The target is the small subunit of bacterial diol dehydratase.

Target sequence: MLRLGGRDQIELNFSRAAEMTKVSDKRLLEMYNALRPYRSSKQELLDIASELDGLGAPICANFVREAAENYERRKKLKGDN

Starting nanobody, numbered sequentially along its chain: QVQLVESGGGLVQAGDSLTLSCAASGRLSDIVYMGWFRQHPGKEREFVASISATGRVIYYADSVKGRFTISRDDVKNMVYLQMNSLKPEDTAVYYCAAKEGWLGARDAEEYDYWGQGTQVTVSS

Structure prediction before any mutation:
Amino acid sequence: MLRLGGRDQIELNFSRAAEMTKVSDKRLLEMYNALRPYRSSKQELLDIASELDGLGAPICANFVREAAENYERRKKLKGDN
Amino acid sequence: QVQLVESGGGLVQAGDSLTLSCAASGRLSDIVYMGWFRQHPGKEREFVASISATGRVIYYADSVKGRFTISRDDVKNMVYLQMNSLKPEDTAVYYCAAKEGWLGARDAEEYDYWGQGTQVTVSS
Repeated sequence: MLRLGGRDQIELNFSRAAEMTKVSDKRLLEMYNALRPYRSSKQELLDIASELDGLGAPICANFVREAAENYERRKKLKGDN
Repeated sequence: QVQLVESGGGLVQAGDSLTLSCAASGRLSDIVYMGWFRQHPGKEREFVASISATGRVIYYADSVKGRFTISRDDVKNMVYLQMNSLKPEDTAVYYCAAKEGWLGARDAEEYDYWGQGTQVTVSS
């Protein structure tokens, strides 16, 4: 019995990986650095997401937006520690 | 490596307009922000404006908001600073800068590449 949610997650992971080839390795490394807890403000993360949209990486952009919301709720933004 | 060359500085009167240009060359694919900073005599460089590589994110210092406009031309790899309603306190050396990291778009110490600077002098 296959779970449809599992397939959706696999397809999303493939699509995000394909987007990563559109963004330079340096930009990707700096994106993950900015996603470390207590490193970025909410607005900084939202600005990164907006730029990723402009680079043609909307799935990566949404990943960053979700992180911004999660970090706000969990008190993991810059200044929360 | 990235090279930045400013032009357009000069002597103007209060109330005048002036456009600064910054020509970028070299490996630009890793640049995330380009911006303008200025240095008044005896002071540290201060942020003026910055624009992201796609142009989607733009910041201005409060002191210039509404008077200055940053823009870019991706075909020519140019960044511009249109300065309107100039005041004597705008007198400074203006520097074009570029950075590779996503954070600190307003922070001079986070910028990796710098131009030589161009003098803007606004007389009363």

All structures and effects on binding described here are computed predictions, and none has been measured.

Round 1 changes binder threonine 54 and arginine 56 both to tyrosine. Put simply, the pair is predicted to make the binder stick far less tightly. In the starting design, these CDR2 residues meet a target helix: Thr54 hydrogen-bonds to Glu51 and rests against Glu51, Gly54 and Leu55, while Arg56 lies against Asp53 and Gly54. The variant finds no reliable pose. Two large rings may crowd the helix, though neither can be blamed alone.

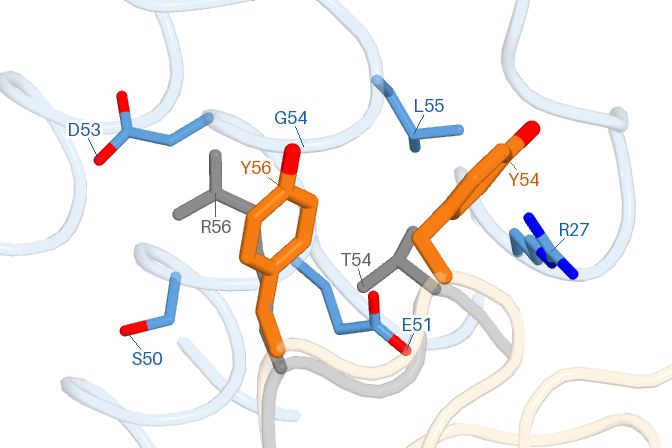
Binder threonine 54 and arginine 56 to tyrosine near target Glu51, Asp53, Gly54 and Leu55, with old side chains gray, new ones orange and target residues blue. Dashes in these pictures mark polar contacts in a single prediction; the text follows the consensus of the predictions, so the two can differ.

Round 2 changes binder arginine 56 to alanine. The model says this leaves the interface about as strong as before. Ala56 touches target Ser50 in place of Asp53 and Gly54. Binder Tyr59 gains packing against target Asp47, while binder Ser29 loses a backbone hydrogen bond to target Arg27. These shifts may cancel, and the starting design remains the running best.

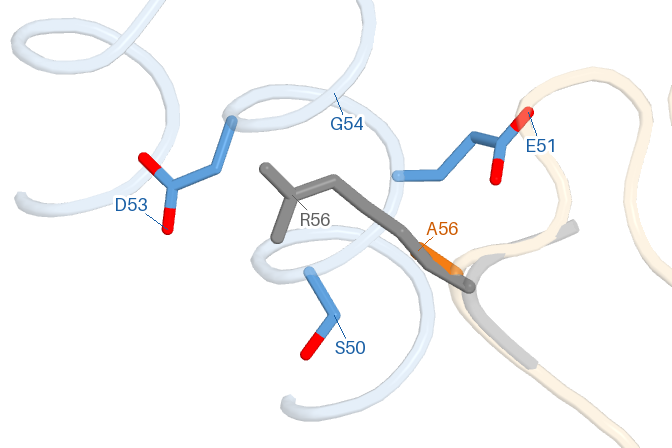
Binder arginine 56 to alanine, with target Ser50, Asp53 and Gly54.

Round 3 combines binder arginine 56 to alanine with valine 57 to isoleucine. Introducing both sharply lowers predicted affinity. Val57 normally sits against target Asp47, and the variant has no dependable pose. Since the alanine alone is tolerated, suspicion falls on the isoleucine, whose extra carbon may not fit.

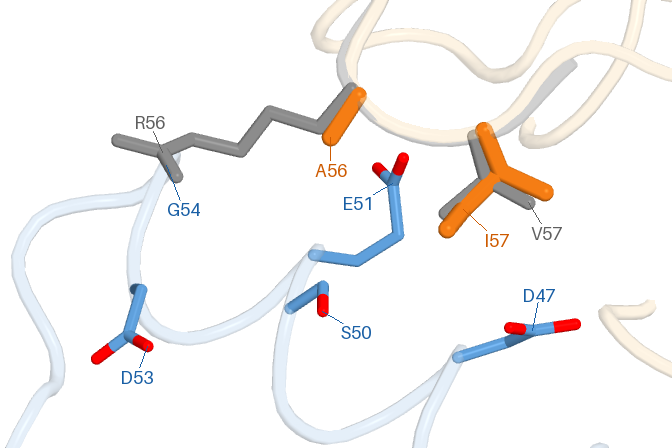
Binder arginine 56 to alanine and valine 57 to isoleucine, with target Asp47, Ser50 and Gly54.

Round 4 changes binder serine 52 to asparagine. With it, the binder is expected to grip the target worse. Ser52, in CDR2, hydrogen-bonds to target Glu51, whereas the variant's placement is uncertain. Asparagine can also donate a hydrogen bond, but its longer reach probably suits this carboxylate less well.

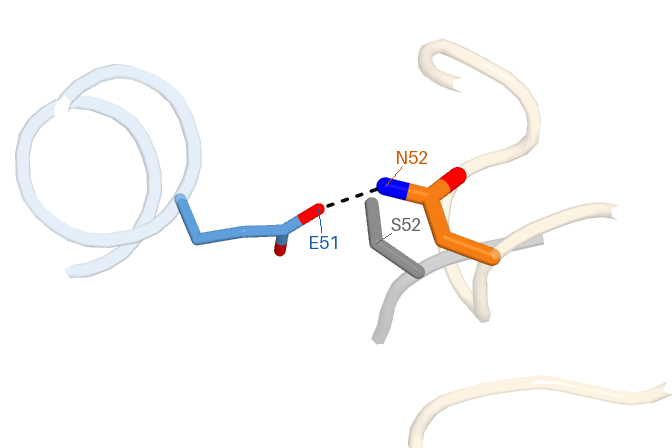
Binder serine 52 to asparagine, with target Glu51.

Round 5 changes binder tryptophan 102 to threonine. This variant is predicted to bind far worse. From CDR3, Trp102 nestles among target Arg27, Glu30, Met31, Ile48 and Glu51, bridging two helices, and hydrogen-bonds to the Arg27 backbone. No convincing pose survives, probably because threonine is much too small to fill that space.

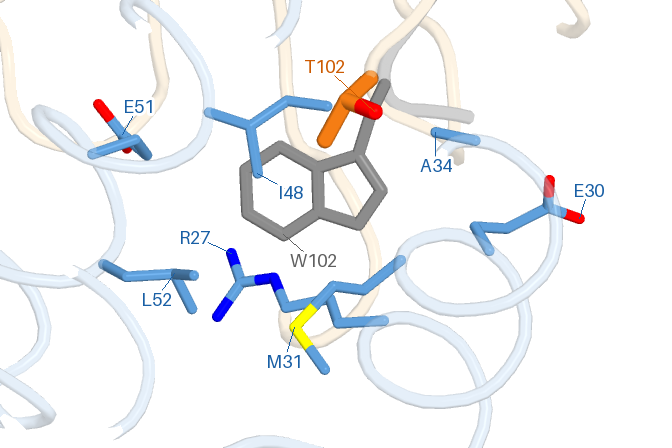
Binder tryptophan 102 to threonine, overlaid on the earlier pose, with target Arg27, Glu30, Met31, Ile48 and Glu51.

Round 6 changes binder isoleucine 31 to glutamine. In short, modelled binding becomes far weaker. Ile31, in CDR1, hydrogen-bonds to target Arg27 through its backbone, and the variant cannot be placed with confidence. Glutamine has the same backbone, so the contacts do not explain the loss; the hydrophobic side chain may help shape the loop.

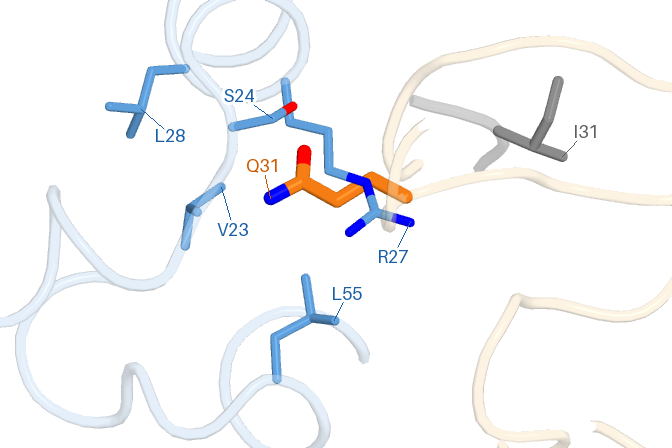
Binder isoleucine 31 to glutamine, overlaid on the earlier pose, with target Val23, Arg27 and Leu28.

Round 7 changes binder tryptophan 102 to phenylalanine. The model says this weakens the interface. Phe102 touches the same target residues but lacks the ring NH for bonding to the Arg27 backbone, and binder Asp30 loses its packing against target Lys26. The loss is milder than with threonine, suggesting that aromatic bulk does much of the work and the indole adds the rest.

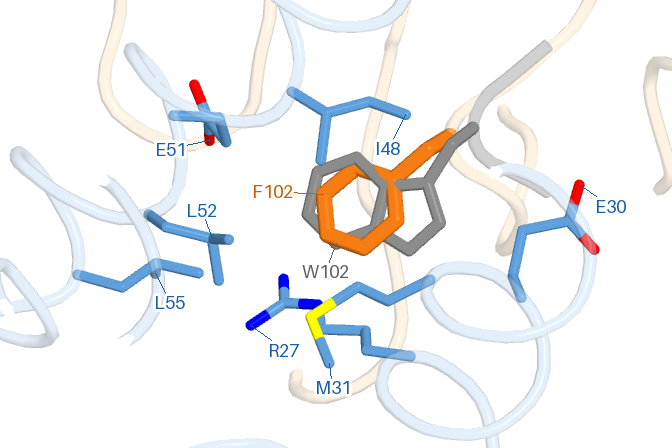
Binder tryptophan 102 to phenylalanine, with target Arg27, Glu30, Met31, Ile48 and Glu51.

Round 8 changes binder valine 57 to arginine. Introducing it lowers computed affinity. A positive charge might seem a good partner for target Asp47, but valine's contact there gives way to an uncertain pose. Together with the isoleucine result, this suggests a site with little spare room.

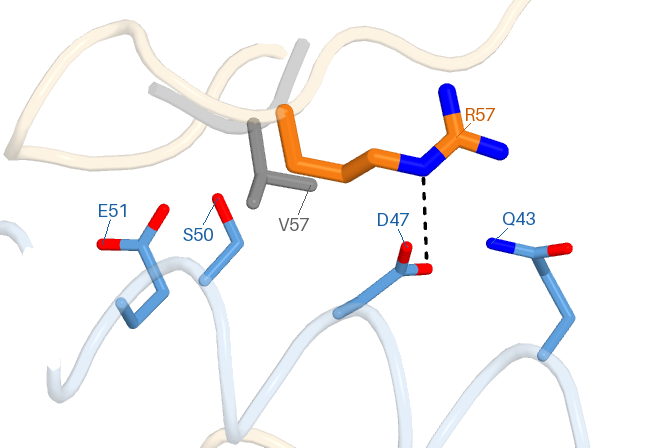
Binder valine 57 to arginine, with target Gln43, Asp47 and Glu51.

Round 9 changes binder glycine 101 to serine. With this change, the binder is predicted to grip better. Both residues only graze target Glu30, so the differences lie elsewhere. Binder Glu100 and Trp102 gain backbone hydrogen bonds to target Arg27 and Glu30 respectively, and binder Val57 gains contact with target Glu51. In CDR1, Ser29 and Ile31 lose their bonds to target Arg27, and Asp30 its bond to target Ser24. Replacing flexible glycine may settle CDR3 into a better shape. This variant becomes the running best.

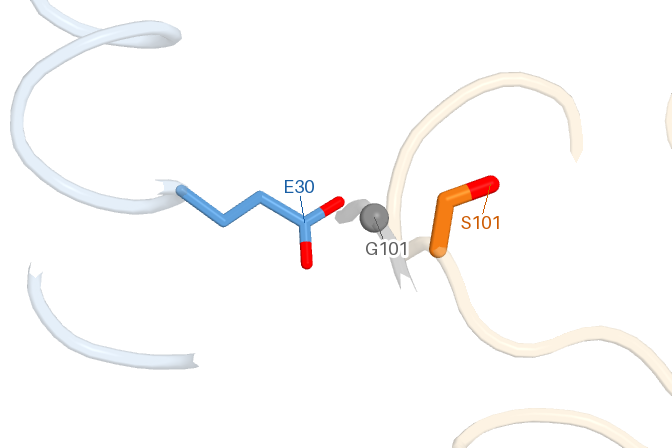
Binder glycine 101 to serine, with target Glu30.

Round 10 changes binder threonine 54 to glutamate. The variant is expected to bind far worse than the running best. Thr54 hydrogen-bonds to target Glu51 and fits against Glu51 and Gly54; with glutamate, no reliable pose emerges. The longer side chain probably fits poorly, and it offers one carboxylate to another.

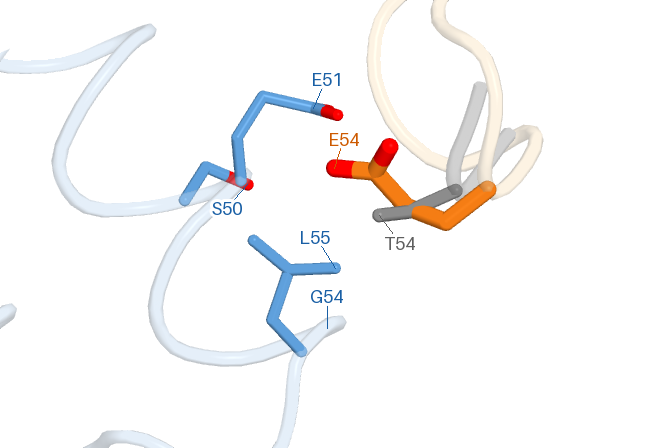
Binder threonine 54 to glutamate, overlaid on the earlier pose, with target Glu51, Gly54 and Leu55.

Round 11 changes binder arginine 56 to serine. Put simply, the binder is predicted to stick less tightly. Ser56 makes a hydrogen bond to target Glu51, but arginine's contacts with Asp53 and Gly54 disappear, as does the contact of binder Val57 with Glu51. The new bond apparently fails to repay the lost packing.

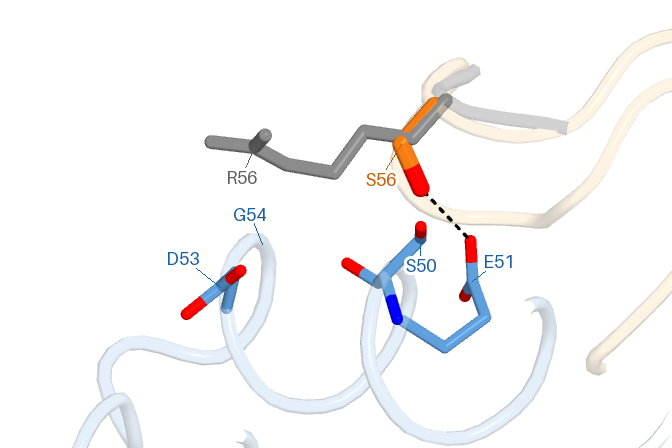
Binder arginine 56 to serine, with target Glu51, Asp53 and Gly54.

Round 12 changes binder threonine 54 to asparagine. The model says this greatly weakens the interface. Threonine's hydrogen bond and close fit at target Glu51 again give way to no dependable pose. Asparagine is neutral, so charge repulsion cannot explain every loss here. The site seems to need threonine's compact pairing of hydroxyl and methyl groups.

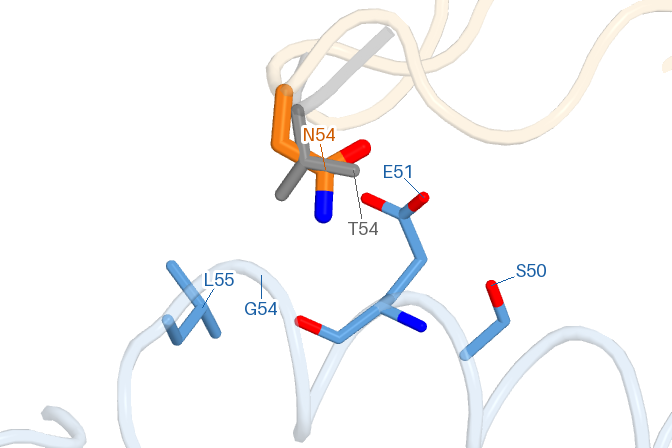
Binder threonine 54 to asparagine, overlaid on the earlier pose, with target Glu51, Gly54 and Leu55.

Round 13 changes binder leucine 103 to methionine. Introducing it keeps predicted affinity about level. Met103 preserves this CDR3 position's packing against target Glu44 and adds a backbone hydrogen bond to Glu30. One flexible hydrophobic chain seems able to stand in for another, but the change is not kept.

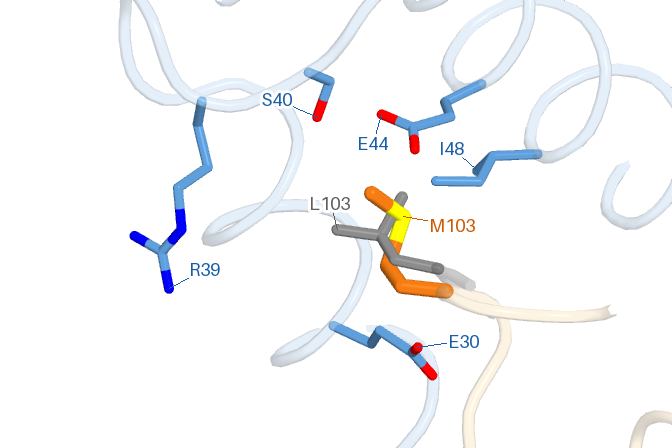
Binder leucine 103 to methionine, with target Glu30, Glu44 and Ile48.

Round 14 changes binder valine 32 to alanine and serine 101 to arginine. With both, the binder is expected to grip better. In CDR1, Ala32 only brushes target Arg27, which valine pressed against, while Arg101 lies against target Glu30, which serine scarcely reached. Binder Val57 loses contact with target Glu51. Arginine's length and charge plausibly suit Glu30, though no salt bridge appears and the credit cannot be divided. Both changes enter the running best.

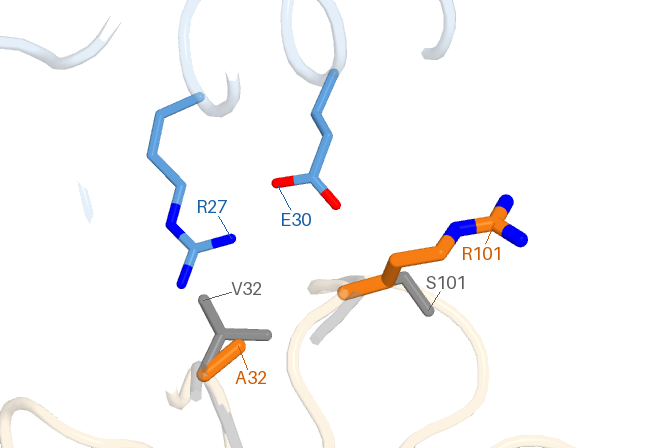
Binder valine 32 to alanine and serine 101 to arginine, with target Arg27 and Glu30.

Round 15 changes binder aspartate 30 to isoleucine. This variant is predicted to bind far worse. Asp30 now makes a backbone hydrogen bond to target Arg27, and the variant has no trustworthy pose. A negative side chain probably suits the neighborhood of target Lys26 and Arg27 better than a branched hydrocarbon does.

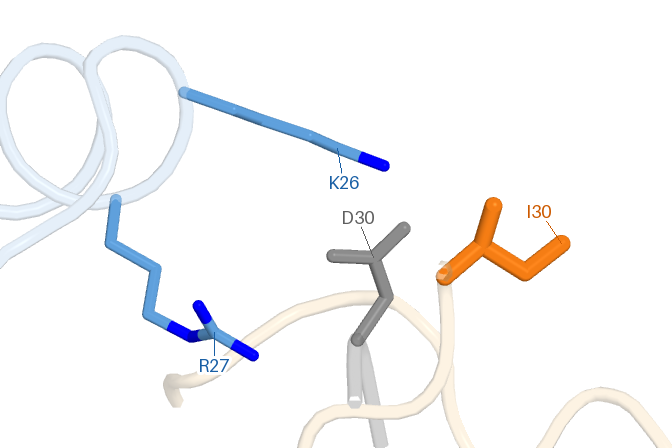
Binder aspartate 30 to isoleucine, with target Lys26 and Arg27.

Round 16 changes binder leucine 103 to histidine. In plain terms, computed binding becomes far weaker. Leucine's contact with target Glu44 gives way to an unresolved pose. Given that methionine is tolerated, the site may reject a rigid, polar ring while accepting aliphatic chains.

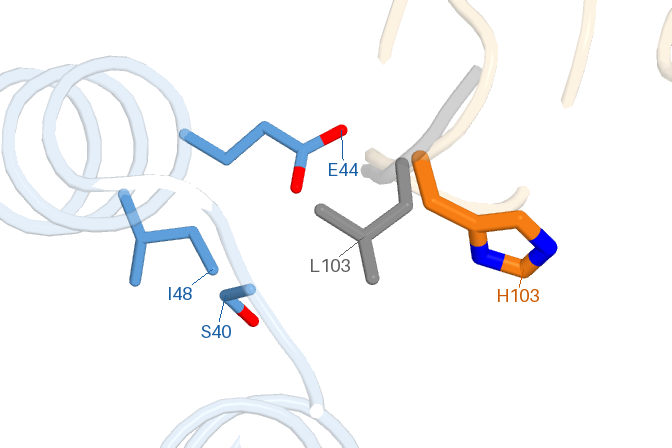
Binder leucine 103 to histidine, overlaid on the earlier pose, with target Ser40, Glu44 and Ile48.

Round 17 returns to binder arginine 56 to alanine. The model says it now strengthens the interface. Ala56 again trades target Asp53 and Gly54 for Ser50. Binder Ala53 gains a backbone hydrogen bond to target Glu51, while binder Ser52 loses packing there. The methyl group may let CDR2 seat better in a way that polar serine did not. This change was neutral in round 2, so its value appears to depend on the intervening changes. It joins the running best.

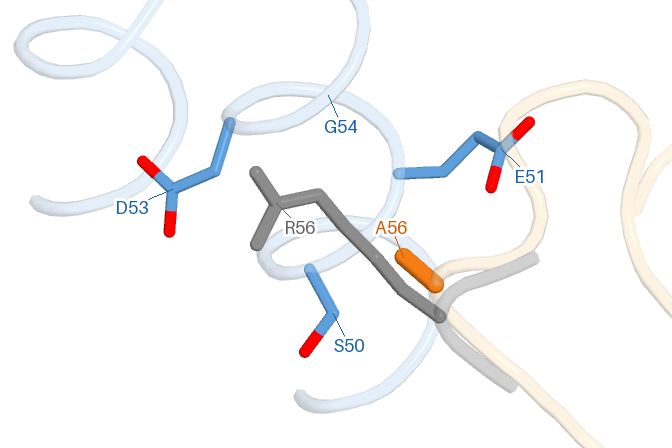
Binder arginine 56 to alanine, with target Ser50, Glu51, Asp53 and Gly54.

Round 18 changes binder tyrosine 33 to leucine. Introducing it sharply lowers predicted affinity. Tyr33, in CDR1, has only glancing contact with target Asp47, yet the variant yields no credible pose. So little contact cannot explain the loss; the ring may support the binder's own loops.

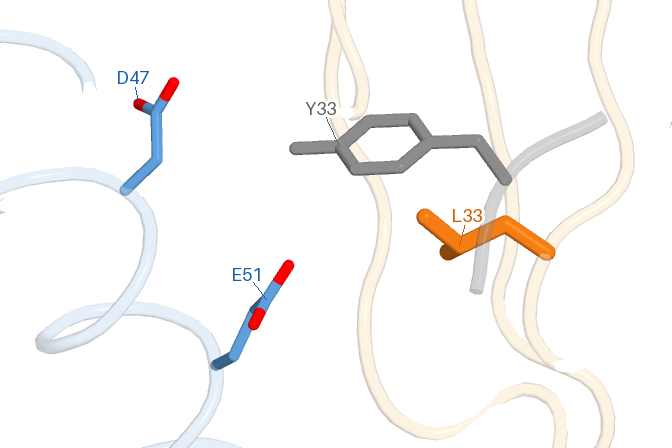
Binder tyrosine 33 to leucine, with target Asp47 and Glu51.

Round 19 changes binder arginine 101 to serine and leucine 103 to glutamine. With these, the binder is expected to grip far worse. Beforehand, Arg101 skims target Arg27, Glu30 and Asn33, and Leu103 rests on Glu44; afterward, the pose is uncertain. A polar residue at 103 echoes the histidine result, but losing the arginine may also contribute.

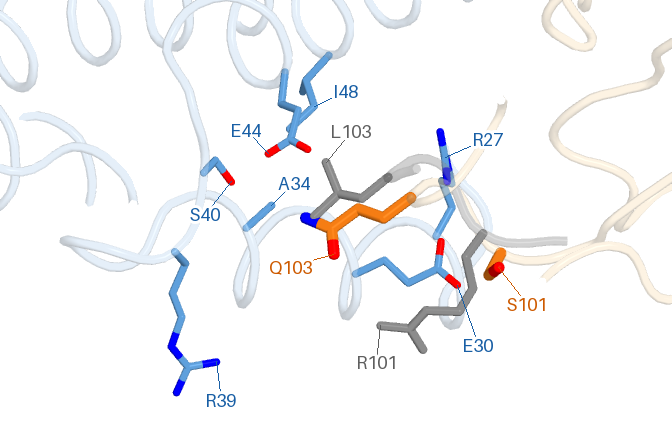
Binder arginine 101 to serine and leucine 103 to glutamine, with target Arg27, Glu30 and Glu44.

The best design overall comes from round 17 and differs from the start by valine 32 to alanine, arginine 56 to alanine and glycine 101 to arginine. It is predicted to bind far better than the starting nanobody, with a confidently modelled interface.

Final sequence: QVQLVESGGGLVQAGDSLTLSCAASGRLSDIAYMGWFRQHPGKEREFVASISATGAVIYYADSVKGRFTISRDDVKNMVYLQMNSLKPEDTAVYYCAAKERWLGARDAEEYDYWGQGTQVTVSS

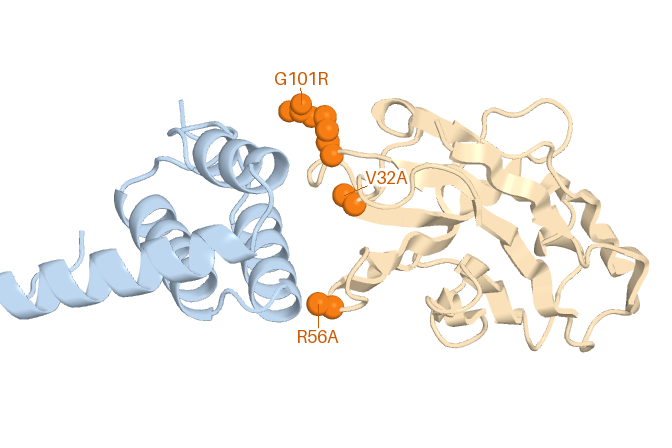
The whole final complex, with the target pale blue, the binder pale orange and side chains that differ from the start as orange spheres.

For this target, the predictions favor a large aromatic anchor between two helices: binder Trp102, set among target Arg27, Glu30, Met31, Ile48, Glu51 and Leu52. Beside it they favor leucine or methionine at binder position 103, against target Glu44, and serine over glycine at 101, with arginine better still when paired with Ala32. Acidic binder residues suit the basic patch, where Asp30 and Glu100 make backbone hydrogen bonds to target Lys26 and Arg27, and Glu100 forms a salt bridge with Lys26.

Along the other helix, the predictions favor compact CDR2 residues. Binder Ser52, Thr54 and the Ala53 backbone hydrogen-bond to target Glu51, Ala56 meets target Ser50, and Val57 meets target Asp47, to which binder Tyr59 also bonds. They disfavor larger side chains at binder positions 52, 54 and 57, serine at 56, smaller side chains at 102, polar ones at 103 and a hydrophobic one at 30. They also favor keeping binder Ile31 and Tyr33, which appear to matter more than their sparse contacts suggest.